User: How can a small protein grip a surface that mixes exposed strand backbone, hydrophobic side chains and charged groups? The target is a peptidase inhibitor family I36 protein from Streptomyces clavifer, and the design is a 63-residue minibinder.

Target: MVAGGSLATAAPASATGGCSAGTLCVYSKVDFGGYKITSTSTNTCFRPNSVTANFGSYVQSYVNNLSVDAHTYSSVSNNWIKRRTLVSGGFSSEVPLYSVIMVCIGNANPENY

Starting binder: EPTQTLVSAKLLSKTPDRAEVEVEMRDKNGKIQTFYIDFETDDSKPDPVTLPFADGLVVILKN

Predicted structure:
Amino acid sequence: MVAGGSLATAAPASATGGCSAGTLCVYSKVDFGGYKITSTSTNTCFRPNSVTANFGSYVQSYVNNLSVDAHTYSSVSNNWIKRRTLVSGGFSSEVPLYSVIMVCIGNANPENY
Amino acid sequence: EPTQTLVSAKLLSKTPDRAEVEVEMRDKNGKIQTFYIDFETDDSKPDPVTLPFADGLVVILKN
Repeated sequence: MVAGGSLATAAPASATGGCSAGTLCVYSKVDFGGYKITSTSTNTCFRPNSVTANFGSYVQSYVNNLSVDAHTYSSVSNNWIKRRTLVSGGFSSEVPLYSVIMVCIGNANPENY
Repeated sequence: EPTQTLVSAKLLSKTPDRAEVEVEMRDKNGKIQTFYIDFETDDSKPDPVTLPFADGLVVILKN
């Protein structure tokens, strides 16, 4: 049974982590805290600590409200090492700590960024 | 070695305890990519929002 009270037309309450629909959000601390970087792209890579140096070297939580997966990478001896898949429609309040220097969205290849 | 460089930054909102900044970054192919940065601020200080970038650039933003 849907409770049929009036639908407030105010902006929807933030989803998990305050991450808007249609975006990928990565966070510098666990539990969706710290610095939040949001992207609407489905085909790019970015370096969180280049977007802001205050982000640091770790994606510690994420919400992926995009229709595509994203992936985190470390660089080891000039090779990109995929660490985690940030699954489309998924989220995590605590991502295992690998140093992350690149996040790639969709099929974007870190070699090209 | 940086593959993304800052093109512009714009303060979108500032409340006593949070700020949101829109940044445009140019990738190594010359394309502009947009990101939003949201973070806690100190509501006891009326200082301008500052945001450091990887190349040592610090941007000072006002409403």

Advisor: It must replace the water it displaces with hydrogen bonds and fitted nonpolar surfaces. Here, binder residues 36 and 38 pair their backbones with target T38 and K36, beside a cluster of hydrophobic contacts. All structures and outcomes are computed, not measured. Each mutant is compared with the incumbent, the best design so far.

User: Binder M25 grazes target S50 and V51, while loop residue K28 hydrogen-bonds to target E111's backbone and touches N112 and Y113. Is M25D/K28E predicted to compromise recognition?

Advisor: Yes, severely, and no reliable pose emerges. Aspartate may be costly beside nonpolar target V51, or glutamate repelled by target E111.

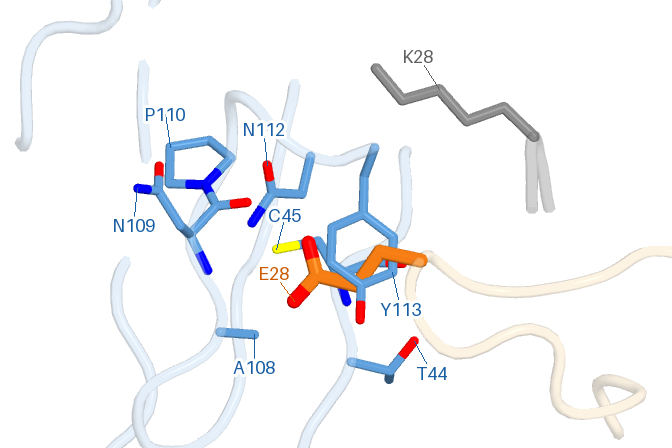
K28E overlaid on the incumbent's pose near target N112 and Y113, with the old side chain gray, the new orange and target residues blue. Throughout, dashed lines are the polar contacts of just the one model drawn; the text counts only contacts that most of the models share.

User: Binder E1 brushes target R47, Q33 hydrogen-bonds to target T44, D38 pairs with target K36, and F39 rests on target Y35. How does E1R/Q33R/D38Q/F39Y stack up?

Advisor: Behind the incumbent in predicted binding. The last three keep their partners, and Q38 adds a hydrogen bond to target K36, but binder Y36 stops packing against target T38. The contacts single out no cause.

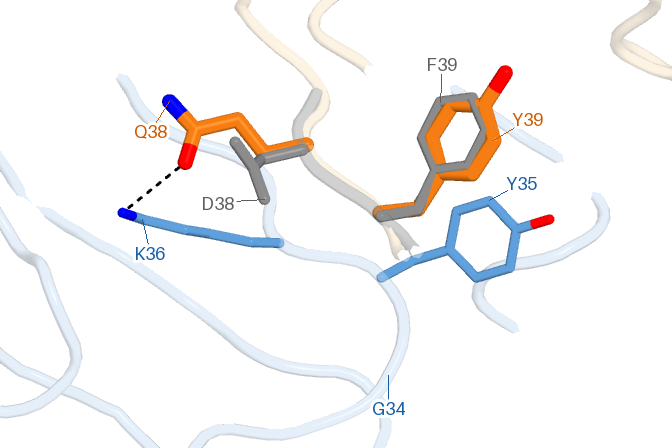
D38Q and F39Y beside target G34, Y35 and K36.

User: Binder K28 meets the target's C-terminal residues, and Y36 lies against target T38. Could K28Q/Y36K give a tighter hold?

Advisor: No, the predicted hold stays similar. Q28 bonds to target N112's backbone, and K36 retains the strand pairing without the packing. Backbone bonds need no particular side chain, which may explain the tolerance.

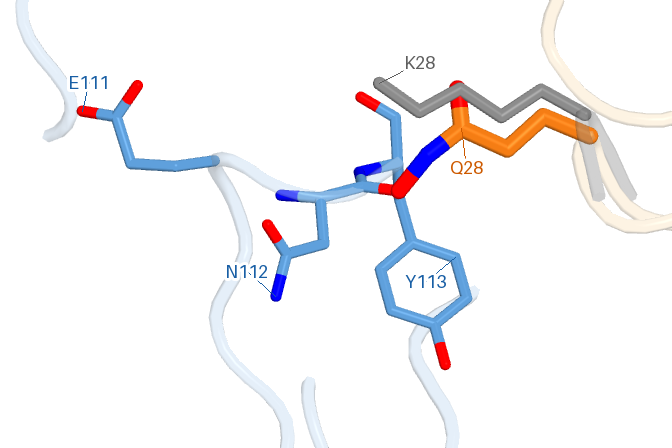
K28Q with target E111, N112 and Y113.

User: Binder N29 skims target N112, Q33 bonds to target T44, and F39 and F53 cover target Y35 and V51. Does N29S/Q33M/F39R/F53L compromise recognition?

Advisor: Yes, predicted recognition falls sharply. M33 loses the hydrogen bond, L53 makes only glancing contact, and binder Q4 and K28 lose backbone bonds to the target. R39 bonds to target Y35, but removing both aromatic rings plausibly costs more.

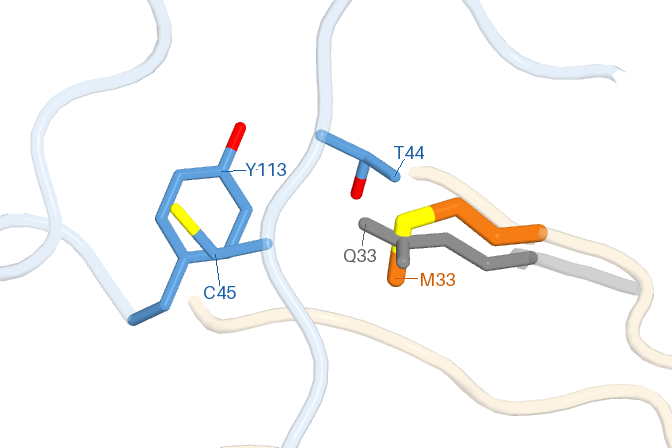
Q33M near target T44, C45 and Y113.

User: Binder E1 only just reaches target R47. How does E1D compare?

Advisor: Roughly level in the model. The shorter acid has no lasting contact, suggesting that this terminal residue contributes little.

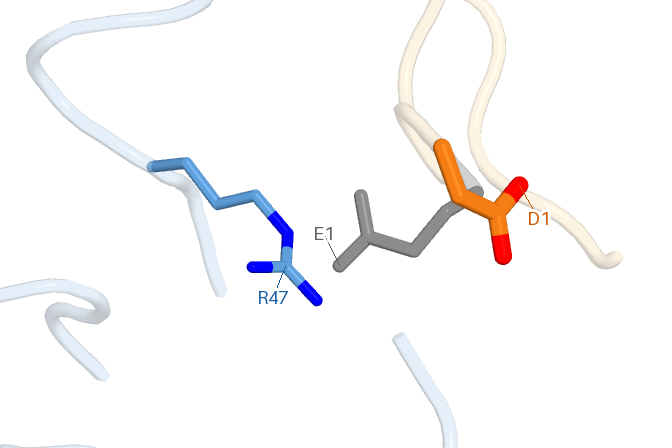
E1D and target R47.

User: Binder Q4 bonds to the backbone of target C45 and R47, Q33 to target T44, and P52 to target T52 and A53. F35 sits among target I37, S39, F46 and V51. Could Q4R/Q33Y/F35D/P52Q tighten the hold?

Advisor: No, the predicted hold is far looser, with no trustworthy pose. Burying aspartate in a mostly hydrophobic patch is the likeliest problem, although it is not isolated.

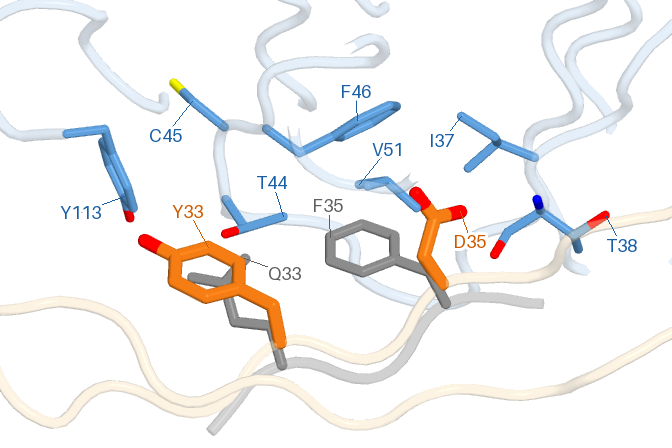
F35D and Q33Y overlaid on the incumbent's pose, near target I37, T44, F46 and V51.

User: Binder F39, on the pairing strand, leans on target Y35. Does F39K alone compromise recognition?

Advisor: Yes, predicted recognition suffers. Lysine still touches target Y35, but binder P52 loses its bond to target T52. A flexible, charged chain probably supports this region less well than a flat ring.

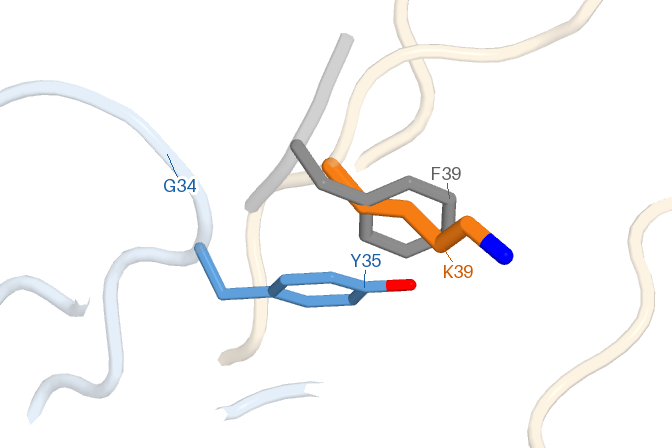
F39K beside target G34 and Y35.

User: Besides its backbone bonds, binder Q4 touches target F46, and A54 touches target S50. Where does Q4M/A54T stand?

Advisor: About level in predicted binding. M4 keeps the contact with target F46 without the hydrogen bonds, and T54 shifts to target A53. Nonpolar packing may compensate for the missing bonds.

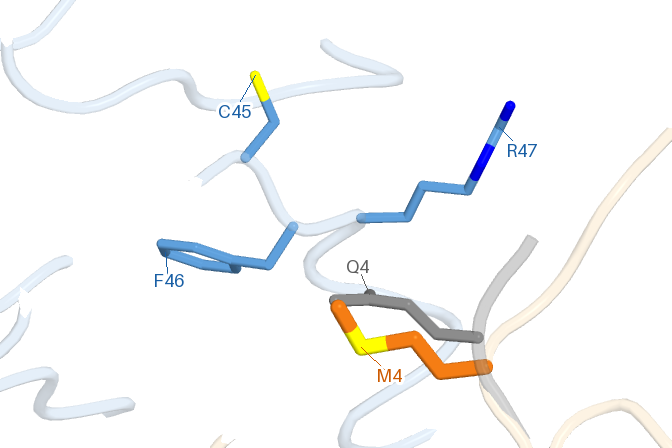
Q4M with target C45, F46 and R47.

User: Binder F35 occupies the hydrophobic patch, and F39 meets target Y35. Could F35V/F39M strengthen the grip?

Advisor: No, the modelled grip is much weaker. V35 no longer reaches target S39, and binder Q4 leaves target F46, though M39 still touches target Y35. Both replacements are nonpolar, so size and ring shape probably matter too.

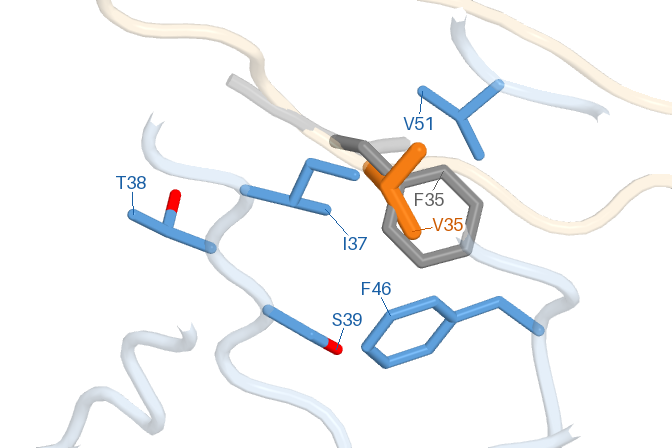
F35V among target I37, S39, F46 and V51.

User: Binder P48, on the fourth strand, has no persistent target contact. Does P48E compromise recognition?

Advisor: No, predicted recognition improves, and this mutant becomes the incumbent. E48 makes no steady contact either, so the interface offers no explanation. Replacing proline restores a backbone NH, which might suit the binder's own strand.

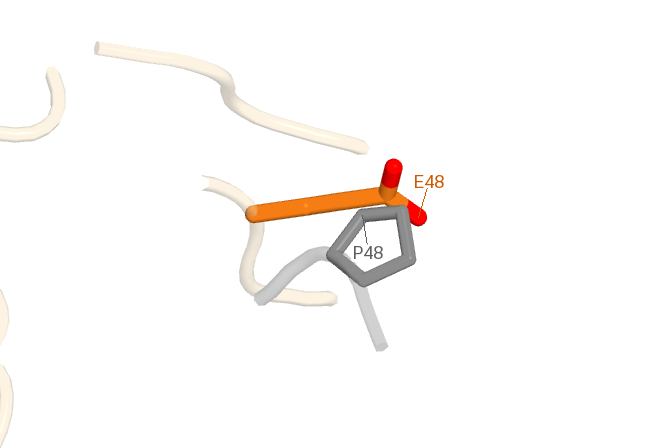
P48E, with no target residue close enough to draw.

User: Binder Q33 bonds to target T44, F35 fills the patch, L51 grazes target Y35, T52 and N54, and A54 touches target S50. How does Q33Y/F35Y/L51V/A54I stack up?

Advisor: Far behind in predicted binding. Y33 loses the hydrogen bond, V51 and I54 hardly engage, and binder Q4 and K28 lose bonds to the target. Y35 keeps the old partners but may bury an unsatisfied hydroxyl. Blame cannot be divided.

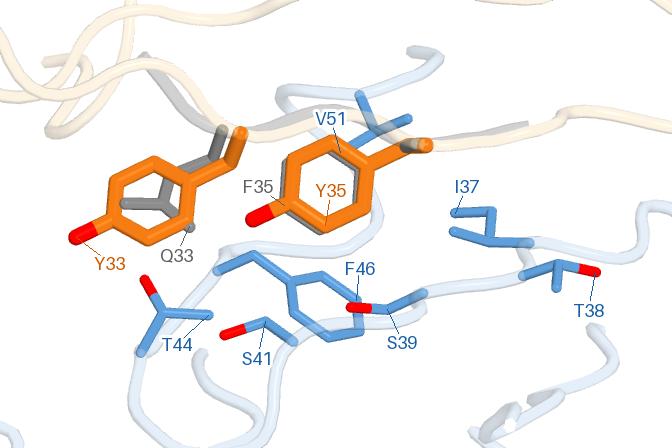
F35Y and Q33Y near target I37, T44, F46 and V51.

User: In the incumbent, binder loop residue T3 has no stable target contact. Could T3N tighten the hold?

Advisor: No, the expected hold is similar. N3 packs against target Y113 and bonds to its backbone, but such an exposed bond may merely replace one with water.

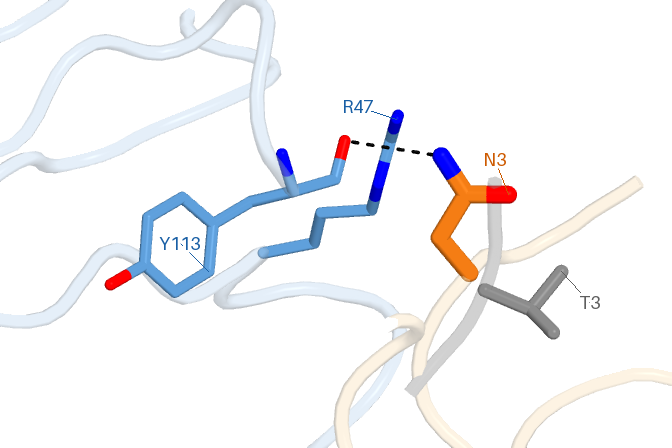
T3N with target R47 and Y113.

User: Binder V23, on the second strand, lightly touches target V51. Does V23W compromise recognition?

Advisor: Yes, the predicted recognition declines. Tryptophan covers target V51 and bonds to its backbone, but binder Q4 loses its bonds to target C45 and R47, and P52 its bond to target A53. The bulky ring probably displaces the existing fit.

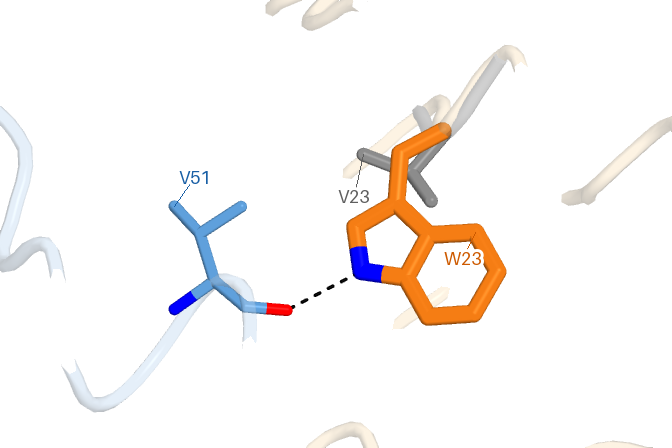
V23W against target V51.

User: Binder T3, S8 and I60 lack steady target contacts, while D38 pairs with target K36. How does T3N/S8K/D38E/I60T compare?

Advisor: Ahead in predicted binding, so all four mutations carry forward. The longer E38 keeps the pairing and forms a salt bridge with target K36. N3 again meets target Y113, while K8 and T60 stay off the interface. Since T3N alone changes little, the salt bridge is a plausible cause, though never tested separately.

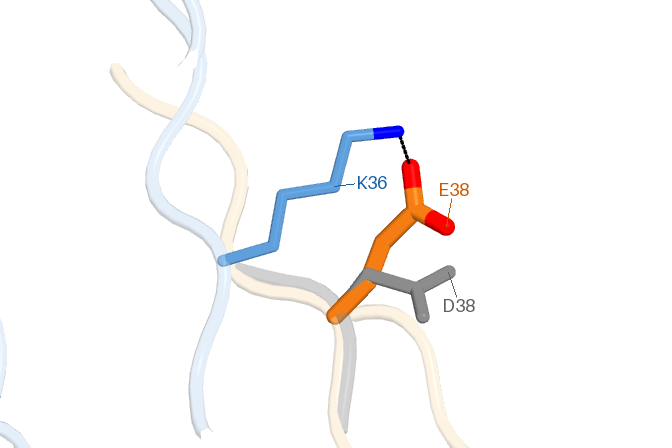
D38E beside target K36.

User: Binder Q4 bonds to the backbone of target C45 and R47, and D47 has no regular contact. Could Q4L/D47N give a tighter hold?

Advisor: Yes, the model gives a tighter hold, making this the incumbent. L4 packs against target F46 and S50, and binder N3 now bonds to target S50 and R47's backbone. The loop seems to divide the work, with leucine packing and asparagine bonding. N47 stays off the interface, but may contribute.

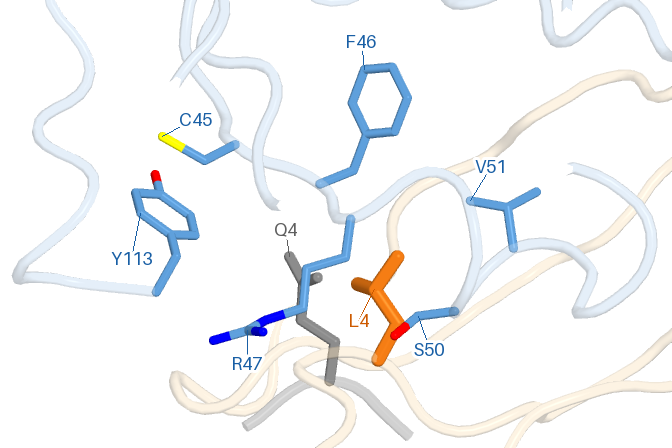
Q4L near target C45, F46, R47 and S50.

User: Binder F53 rests against target V51. Does F53Y compromise recognition?

Advisor: Yes, in the prediction it does. Y53 adds a bond to target V51's backbone, but binder M25 loses contact with that valine and P52 loses its bond to target T52. Accommodating the hydroxyl probably disturbs a snug cluster.

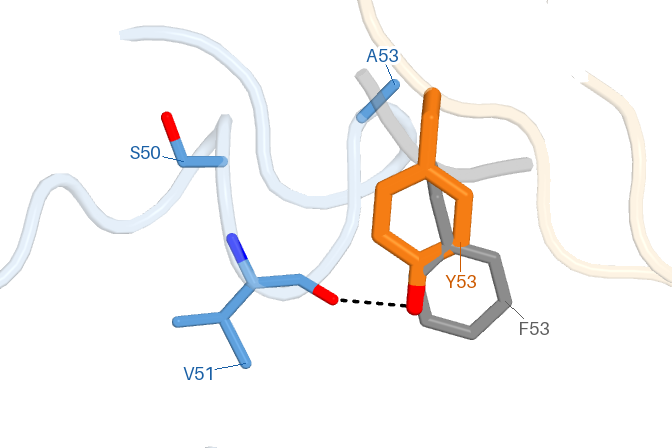
F53Y with target S50, V51 and A53.

User: Binder A54 now just brushes target S50. How does A54L stack up?

Advisor: Behind in computed binding. Leucine reaches target N49, S50 and A53, yet the same contacts of binder M25 and P52 disappear. With threonine tolerated alongside Q4M, there may be room here only for fairly small residues.

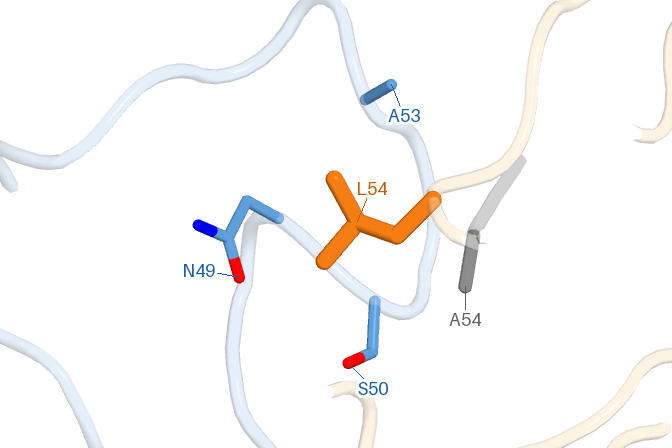
A54L beside target N49, S50 and A53.

User: Which design is best overall?

Advisor: The one carrying T3N/Q4L/S8K/D38E/D47N/P48E/I60T, which is predicted to bind far better than the start, with a confidently modelled interface.

Final binder: EPNLTLVKAKLLSKTPDRAEVEVEMRDKNGKIQTFYIEFETDDSKPNEVTLPFADGLVVTLKN

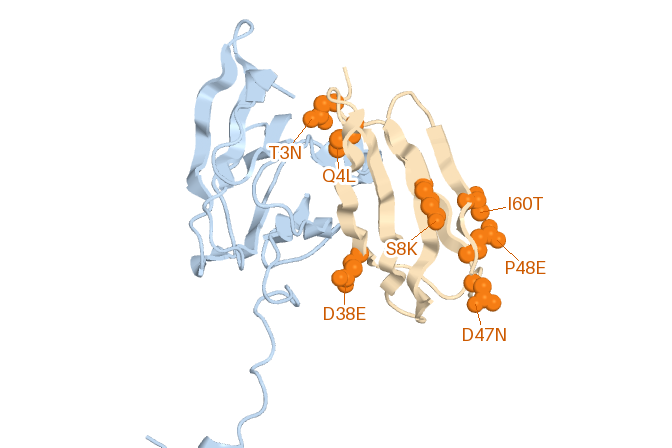
The final complex, with the target pale blue, the binder pale orange and side chains that differ from the start as orange spheres.

User: What does this target want from a binder?

Advisor: The predictions favor a paired strand backed by hydrophobic packing. Binder positions 36 and 38 supply the backbone bonds, with glutamate at 38 reaching target K36. Phenylalanine is preferred at 39, against target Y35, and at 53, against target V51. It also seems suited to 35, in the patch around target I37 and F46, although that position only changes alongside others.

Around this core, the best design uses binder M25 and I37 for packing, P52 and Q33 for hydrogen bonds, and N3 and L4 as a polar and nonpolar pair. Away from the interface, glutamate is favored over proline at 48.

The predictions argue against extra bulk at 23 or 54, a hydroxyl at 53, lysine at 39 and, less certainly, acids in the hydrophobic cluster. A new contact seems worth little if it displaces those already there.